The target is a metal-binding protein from Pannonibacter.

Target sequence: MTIQGPALAGTPVPAPVQAISQTEGTSPSHHLTICVTCRDTQTGERLGFDLGTALASALQQDAHWTVSGVECMAACGQPCAVALTAQAKTGWLFGHLTLEDVPDIAAFARQYHGLADGWCKASERPGRMAKTALARIPAPGRTTAFEPAA

Starting minibinder sequence: SSEREYEIALLFALKRVLRAVQAGRPAEERLRAIKRRFKDYPKMRRKAREFLRAHGLEDLWREVFG

Co-folded model of the target and the binder:
Amino acid sequence: MTIQGPALAGTPVPAPVQAISQTEGTSPSHHLTICVTCRDTQTGERLGFDLGTALASALQQDAHWTVSGVECMAACGQPCAVALTAQAKTGWLFGHLTLEDVPDIAAFARQYHGLADGWCKASERPGRMAKTALARIPAPGRTTAFEPAA
Amino acid sequence: SSEREYEIALLFALKRVLRAVQAGRPAEERLRAIKRRFKDYPKMRRKAREFLRAHGLEDLWREVFG
Repeated sequence: MTIQGPALAGTPVPAPVQAISQTEGTSPSHHLTICVTCRDTQTGERLGFDLGTALASALQQDAHWTVSGVECMAACGQPCAVALTAQAKTGWLFGHLTLEDVPDIAAFARQYHGLADGWCKASERPGRMAKTALARIPAPGRTTAFEPAA
Repeated sequence: SSEREYEIALLFALKRVLRAVQAGRPAEERLRAIKRRFKDYPKMRRKAREFLRAHGLEDLWREVFG
């Protein structure tokens, strides 16, 4: 049995709430999400607002991207958590990212946009993106269903 | 990654140094970490100096980079 959900008939991307640093009036197809409650392991300071603002600035001319904050992605023990998602692409969750990683995060975002399904080998990811992935979440239409027993 | 992305990363890292100073907390080691991380970015010293000077912190720059 092949599972083919109604996966991509989605609601349009919600109106951007922090889009003043983005291309306004566009509904970007790619989302970079930063945990804003994560604390730096060395200083105890919250890093996520600075990281998110830096990434929004770094991707300002990349019209496909929305950079947004969220209070929790269940990875606060592995700060700072950053997720990449897009319709019909595998999602990625990364941890342990800092301001020093901004160039590599931005580079990976551009690489991810260019990948039809969003997947690549760890060795192909720039910098610390090669070793900081916490999870990959397959797109719903890219999996093989188990058949129920007769 | 582009020079612009390195500039953005450096700027925000320097802003955290400034906030540490404003809070009365030690900032020298944080600035040394920036120096190490961005050592291969050719304009890093000048941009760090410009930022710190603009905030009255050139002595801190001299201690770490001088």

All structures and outcomes here are computed, not measured: each effect is judged at the interface of a predicted complex.

The first candidate carries Glu5→Asp in the binder's first helix, where the glutamate rests against target Pro103 and Ala106 and forms a salt bridge with Arg110. Relative to the starting design, the swap is predicted to strongly favor complex formation. Aspartate keeps the salt bridge and the Pro103 contact but gives up Ala106, so the contacts alone do not explain the gain. This candidate becomes the parent sequence, on which further swaps are made.

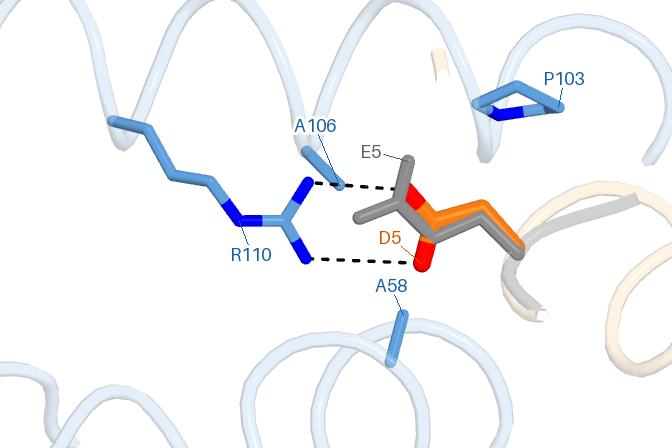
Glu5→Asp, with the old side chain in gray, the new one in orange, and target Ala58, Pro103, Ala106 and Arg110 in blue. These views use one predicted model apiece and draw its polar contacts as dashes; the discussion ignores those that don't recur across predictions.

Further along that helix, Arg16→Pro replaces an arginine that pairs with target Glu45 and Asp50, hydrogen-bonds to the Arg46 backbone and lies against Leu47 and Leu99. The swap leaves a much weaker predicted binder, with no reliable placement on the target. Proline lacks the backbone NH that a helix needs, so it probably distorts the helix as well as removing contacts.

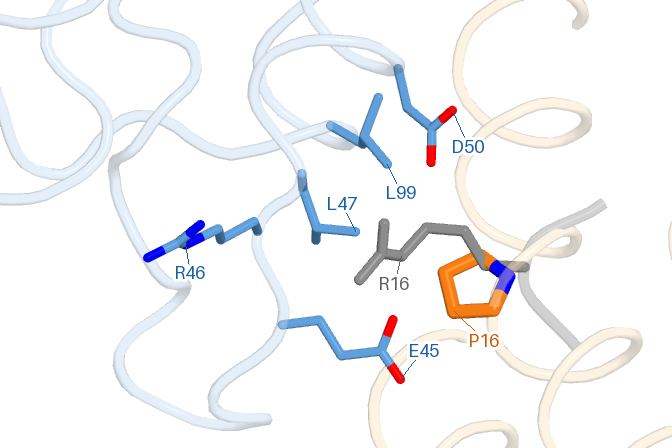
Arg16→Pro beside target Glu45, Arg46, Leu47, Asp50 and Leu99.

Arg16→Glu reverses the charge of the same residue, the partner of target Glu45 and Asp50. The model suggests that this leaves affinity far lower than before. No convincing complex emerges, plausibly because the new carboxylate is repelled by those two acids.

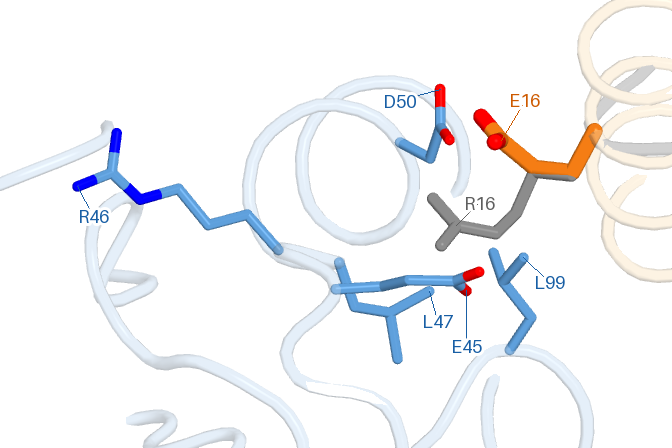
Arg16→Glu overlaid on the parent's pose, near target Glu45, Leu47, Asp50 and Leu99.

Tyr6→Ala removes a first-helix ring that leans on target Pro103. Compared with the parent sequence, the swap seems in the model to strongly disfavor complex formation. The binding position becomes uncertain. Aromatic rings stack well against proline, and alanine's methyl group is probably too small to stand in.

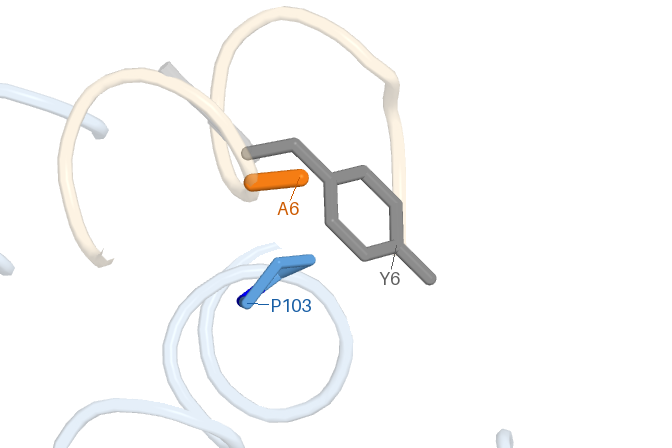
Tyr6→Ala overlaid on the parent's pose, with target Pro103.

In the binder's second helix, Arg37→Gln changes a residue that touches target Glu100 and forms a salt bridge with it, while sitting near the target's positively charged Arg128. The result is expected to be a far weaker binder. The model cannot dock it with confidence, which suggests that arginine's reach or charge is worth more than any relief from repulsion.

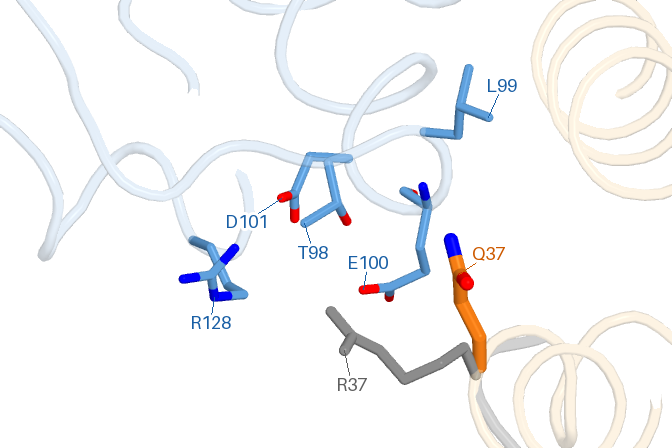
Arg37→Gln overlaid on the parent's pose, near target Glu100, Asp101 and Arg128.

One helical turn away, Ala33→Arg alters a binder residue with no consistent target contact. The model suggests that affinity ends up higher than before. The arginine forms a salt bridge with target Asp40, hydrogen-bonds to Gln42 and lies against Thr98 and Glu100. Binder Arg30 also picks up target Thr43, although binder Arg37 loses its salt bridge and Arg16 some packing. Reaching an unused polar patch probably outweighs those losses, and Arg33 joins Asp5 in the parent sequence.

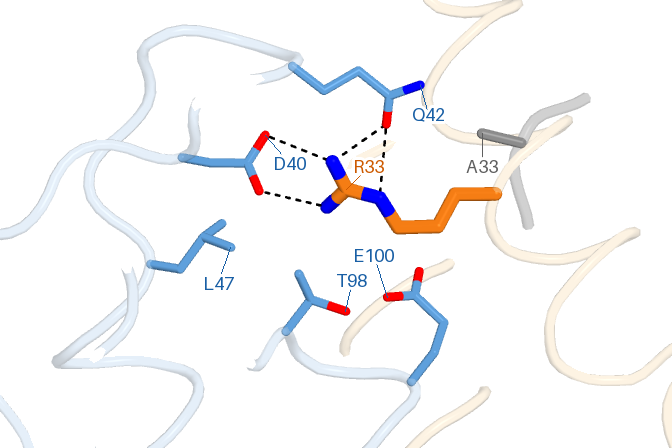
Ala33→Arg among target Asp40, Gln42, Leu47, Thr98 and Glu100.

Phe38→Arg replaces a second-helix ring that contacts target Glu100. Against the updated parent sequence, the swap is predicted to heavily disfavor binding, and no trustworthy bound arrangement is found. A nearby acid does not guarantee a useful salt bridge: the phenylalanine may support the binder's own fold, and another positive charge may crowd an already basic helix.

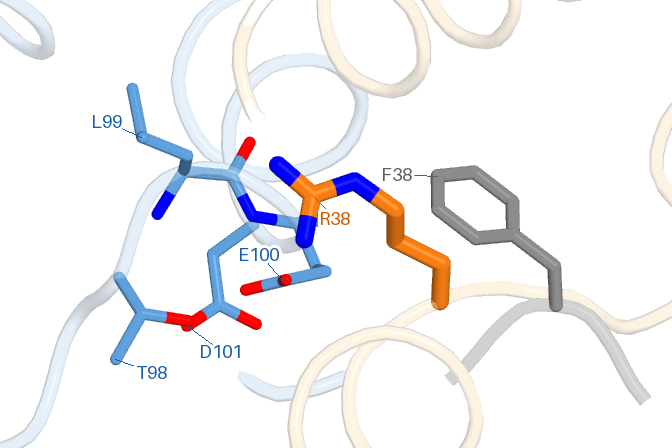
Phe38→Arg overlaid on the parent's pose, with target Thr98, Leu99, Glu100 and Asp101.

Arg16→Tyr returns to the binder arginine that bridges target Glu45 and Asp50 and touches Arg46, Leu47 and Leu99. It leaves an about equally good binder in the prediction. Tyrosine hydrogen-bonds to Glu45 and keeps both leucine contacts. Meanwhile, binder Arg30 trades target Thr43 and Glu45 for salt bridges with Asp40 and Glu100, and binder Phe12 loses target Leu99. These exchanges apparently balance, so position 16 need not be positive. The parent sequence keeps arginine.

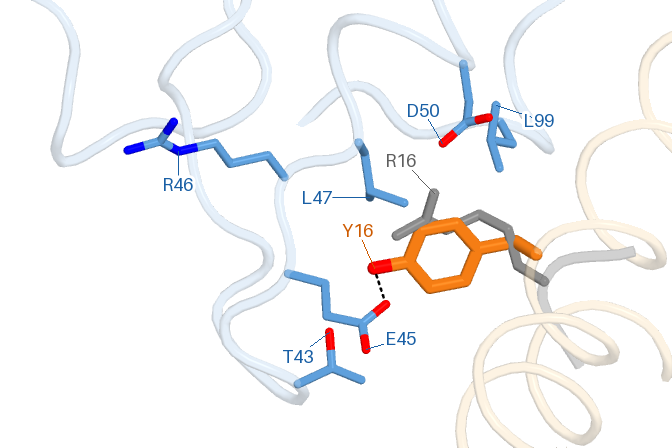
Arg16→Tyr beside target Glu45, Leu47, Asp50 and Leu99.

Asp5→Glu restores the binder's original residue where aspartate meets target Pro103 and Arg110. The model puts affinity roughly where it was. Glutamate makes the same contacts, and binder Glu29 now touches target Gln42. Aspartate's large earlier advantage does not recur with Arg33 present, a reminder that a swap's effect can depend on the rest of the sequence. Asp5 stays.

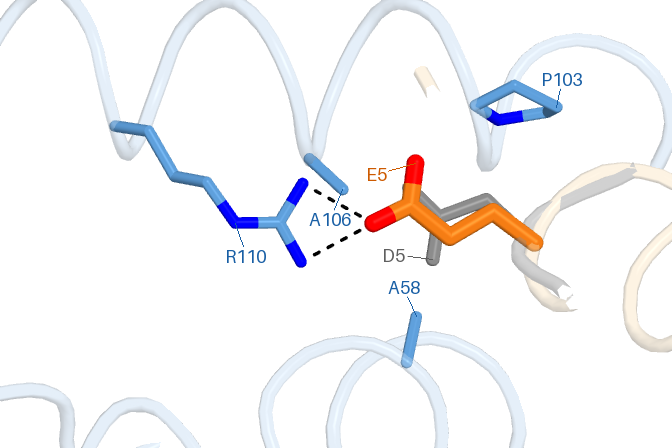
Asp5→Glu with target Ala58, Pro103, Ala106 and Arg110.

Asp5→Trp puts a large aromatic group in place of the acid that touches target Pro103 and pairs with Arg110. Relative to the parent sequence, the modelled complex is strongly disfavored. Its geometry is uncertain, but tryptophan cannot form the salt bridge and may be hard to accommodate.

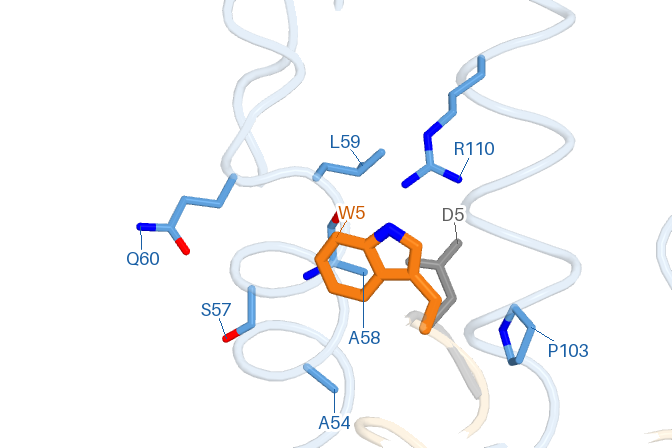
Asp5→Trp overlaid on the parent's pose, near target Ser57, Ala58, Pro103 and Arg110.

Asp5→Gln offers the same target partners, Pro103 and Arg110, a neutral amide. This leaves a much weaker binder by prediction, without a well-defined docking position. Glutamine is close in size to the tolerated glutamate, so the missing negative charge is the likeliest cause.

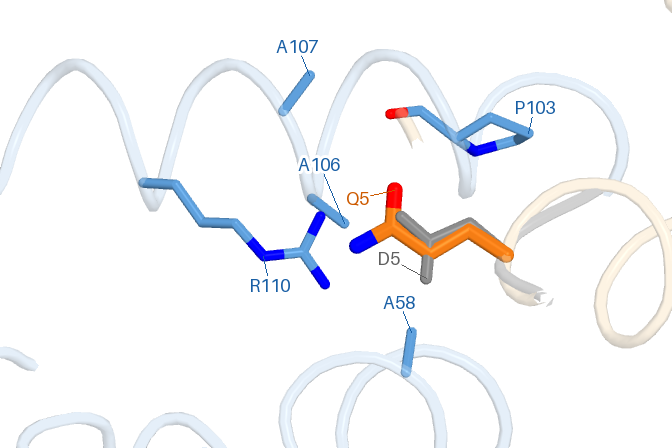
Asp5→Gln overlaid on the parent's pose, near target Pro103, Ala106 and Arg110.

Ala13→Met lengthens a first-helix side chain that touches only target Glu100. The model suggests that the swap raises affinity. Methionine retains that contact and reaches target Leu99, while binder Arg30 lets go of target Thr43 and binder Arg33 loses its salt bridge to target Asp40. Covering more of the hydrophobic leucine probably accounts for the gain. Met13 is carried into the parent sequence.

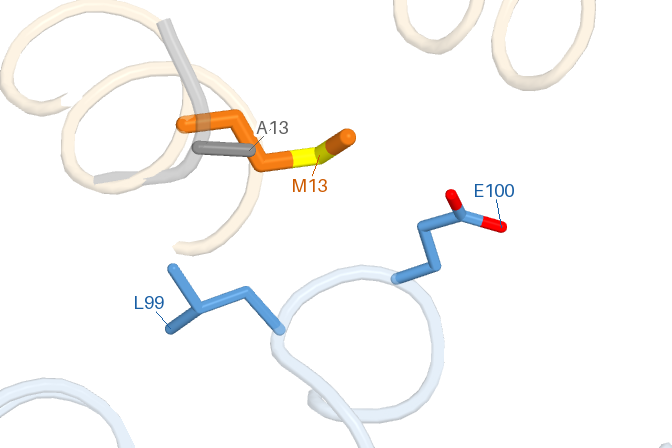
Ala13→Met beside target Leu99 and Glu100.

Next door, Phe12→Asn changes a binder ring that lies across target Asp50, Thr53, Ala54 and Leu99. Compared with the new parent sequence, it is predicted to sharply disfavor complex formation. Asparagine still touches Ala54 and Leu99 but loses Asp50 and Thr53. A small polar group presumably covers this surface poorly and is costly to take out of water.

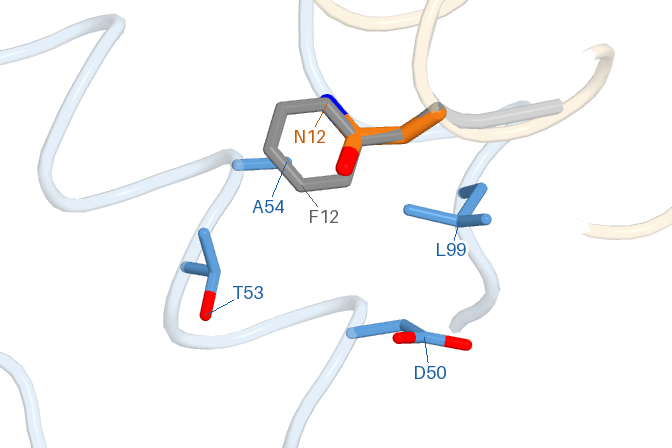
Phe12→Asn with target Asp50, Thr53, Ala54 and Leu99.

Arg16→Gln neutralizes the binder residue that pairs with target Glu45 and Asp50 and rests on Leu47 and Leu99. The candidate is expected to bind about equally well. Glutamine hydrogen-bonds to Asp50 and keeps Leu99, and binder Arg33 regains its salt bridge with target Asp40. As with tyrosine, a neutral hydrogen-bond donor seems sufficient beside these acids. The parent sequence is unchanged.

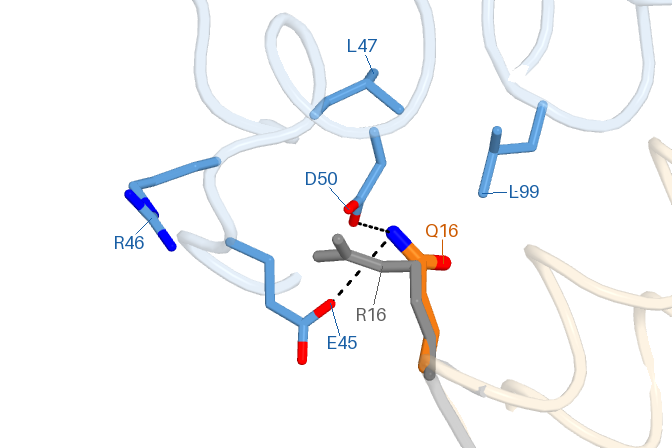
Arg16→Gln beside target Glu45, Leu47, Asp50 and Leu99.

At the binder's N-terminus, Ser1→Gly trims a residue that contacts target Pro103 and hydrogen-bonds to its backbone. Computed affinity stays about where it was. Glycine only grazes target Pro103 and Ala107, so the serine's bond probably contributes little, as is common at a mobile chain end. The swap is not kept.

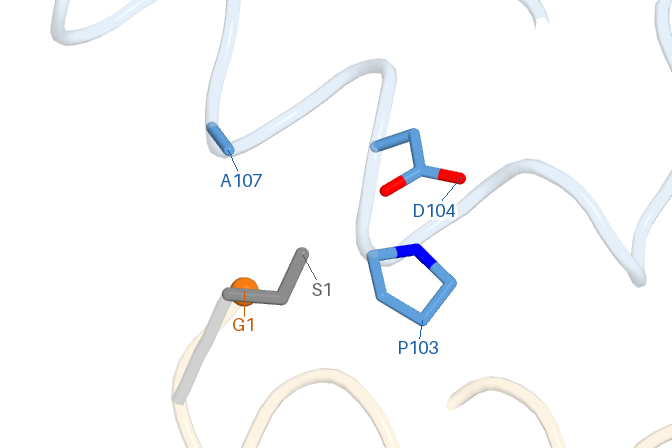
Ser1→Gly near target Pro103, Asp104 and Ala107.

Arg30→Met replaces a second-helix arginine that forms a salt bridge with target Glu45. Relative to the parent sequence, predicted complex formation seems essentially unaffected. Methionine finds no lasting partner, and binder Arg16 slips off target Leu47. The lost bridge may be redundant, since other binder arginines also serve Glu45. Arg30 remains in place.

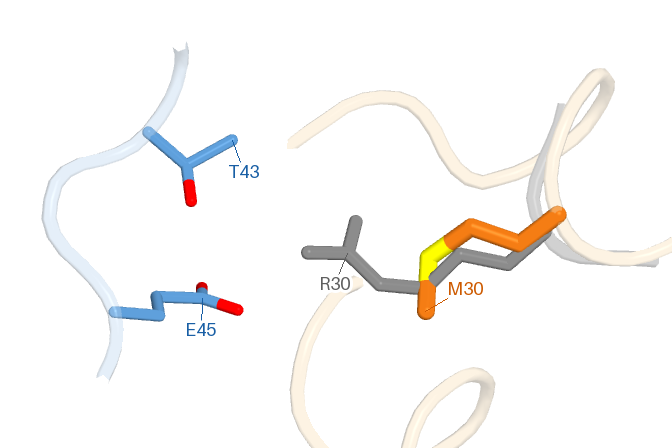
Arg30→Met with target Thr43 and Glu45.

Asp5→Leu exchanges the acid facing target Pro103 and Arg110 for a hydrophobic residue of similar shape. It leaves a far weaker predicted binder. Leucine settles against target Ala58, Val102 and Pro103, and the whole binder shifts. Binder Ala9 gains target Glu100 and binder Phe12 gains target Leu47 and Thr98, but binder Ser1 leaves target Pro103 and binder Arg4 loses its hydrogen bond to the target's Ser57 backbone. The new packing apparently cannot replace the Arg110 salt bridge, which may help hold the helix in position.

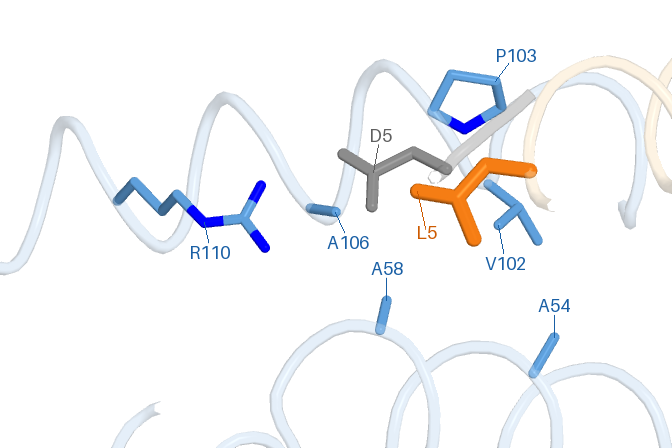
Asp5→Leu among target Ala58, Val102, Pro103 and Arg110.

Phe12→Lys places a flexible, positive side chain where the binder's ring covers target Asp50, Thr53, Ala54 and Leu99. The model suggests much lower affinity and gives no dependable binding mode. Lysine could in principle pair with Asp50, but this result and the asparagine one both point to a need for broad nonpolar contact.

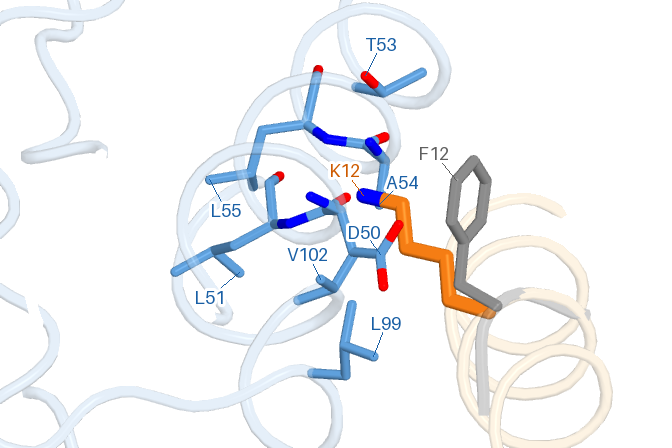
Phe12→Lys overlaid on the parent's pose, near target Asp50, Thr53, Ala54 and Leu99.

Met13→Gln substitutes a polar side chain of similar length for the binder methionine lying on target Leu99 and Glu100. Against the parent sequence, the swap is predicted to disfavor complex formation. Glutamine keeps only the Leu99 contact, which suggests that methionine's nonpolar character matters along with its reach. Met13 is retained.

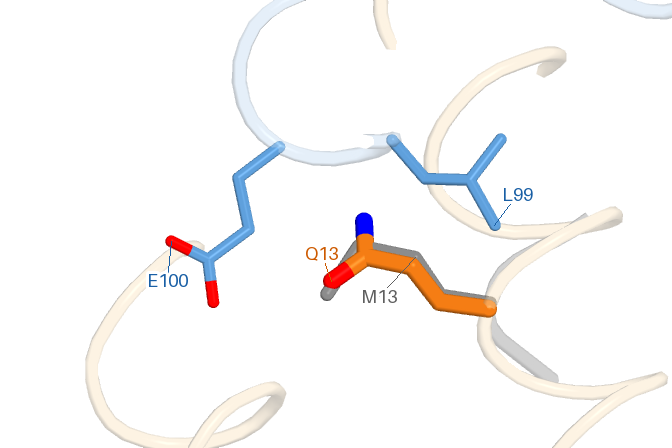
Met13→Gln beside target Leu99 and Glu100.

The best design in the series is Glu5→Asp/Ala13→Met/Ala33→Arg. Its interface is modelled with confidence, and it is predicted to bind far better than the starting design.

Final sequence: SSERDYEIALLFMLKRVLRAVQAGRPAEERLRRIKRRFKDYPKMRRKAREFLRAHGLEDLWREVFG

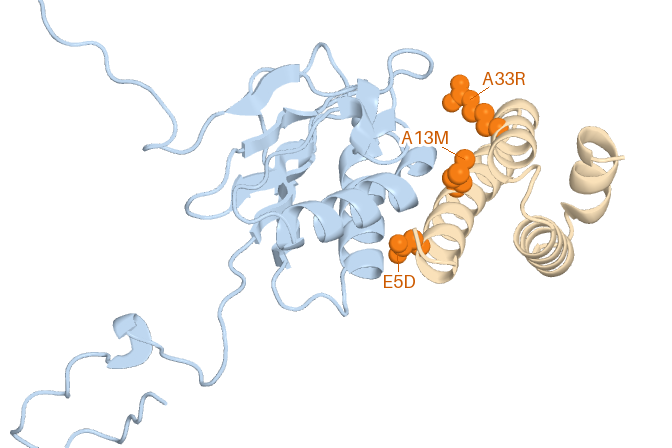
The whole final complex, with the target in pale blue, the binder in pale orange, and the side chains of Glu5→Asp/Ala13→Met/Ala33→Arg as orange spheres.

For this target, the predictions favor a first helix that combines a well-placed acid with nonpolar packing. Binder position 5 needs a negative charge facing target Arg110: aspartate does at least as well as glutamate, whereas glutamine, leucine and tryptophan all fare much worse. Aromatic rings are preferred at position 6, against target Pro103, and at position 12, over target Thr53, Ala54 and Leu99. At position 13, methionine suits target Leu99 and Glu100 better than alanine or glutamine does.

On the second helix, the predictions favor arginine at position 33, reaching target Gln42, along with arginine at 37 and phenylalanine at 38 near target Glu100, though each was compared with only one alternative. There is more freedom at binder positions 1 and 30, and at 16, where arginine, tyrosine and glutamine can each donate a hydrogen bond to the target's Glu45 or Asp50. The changes to avoid are proline or an acid at 16, a neutral residue at 5, glutamine at 13 or 37, and trading the rings at 6, 12 or 38 for small or charged side chains, even when an opposite charge lies close by on the target.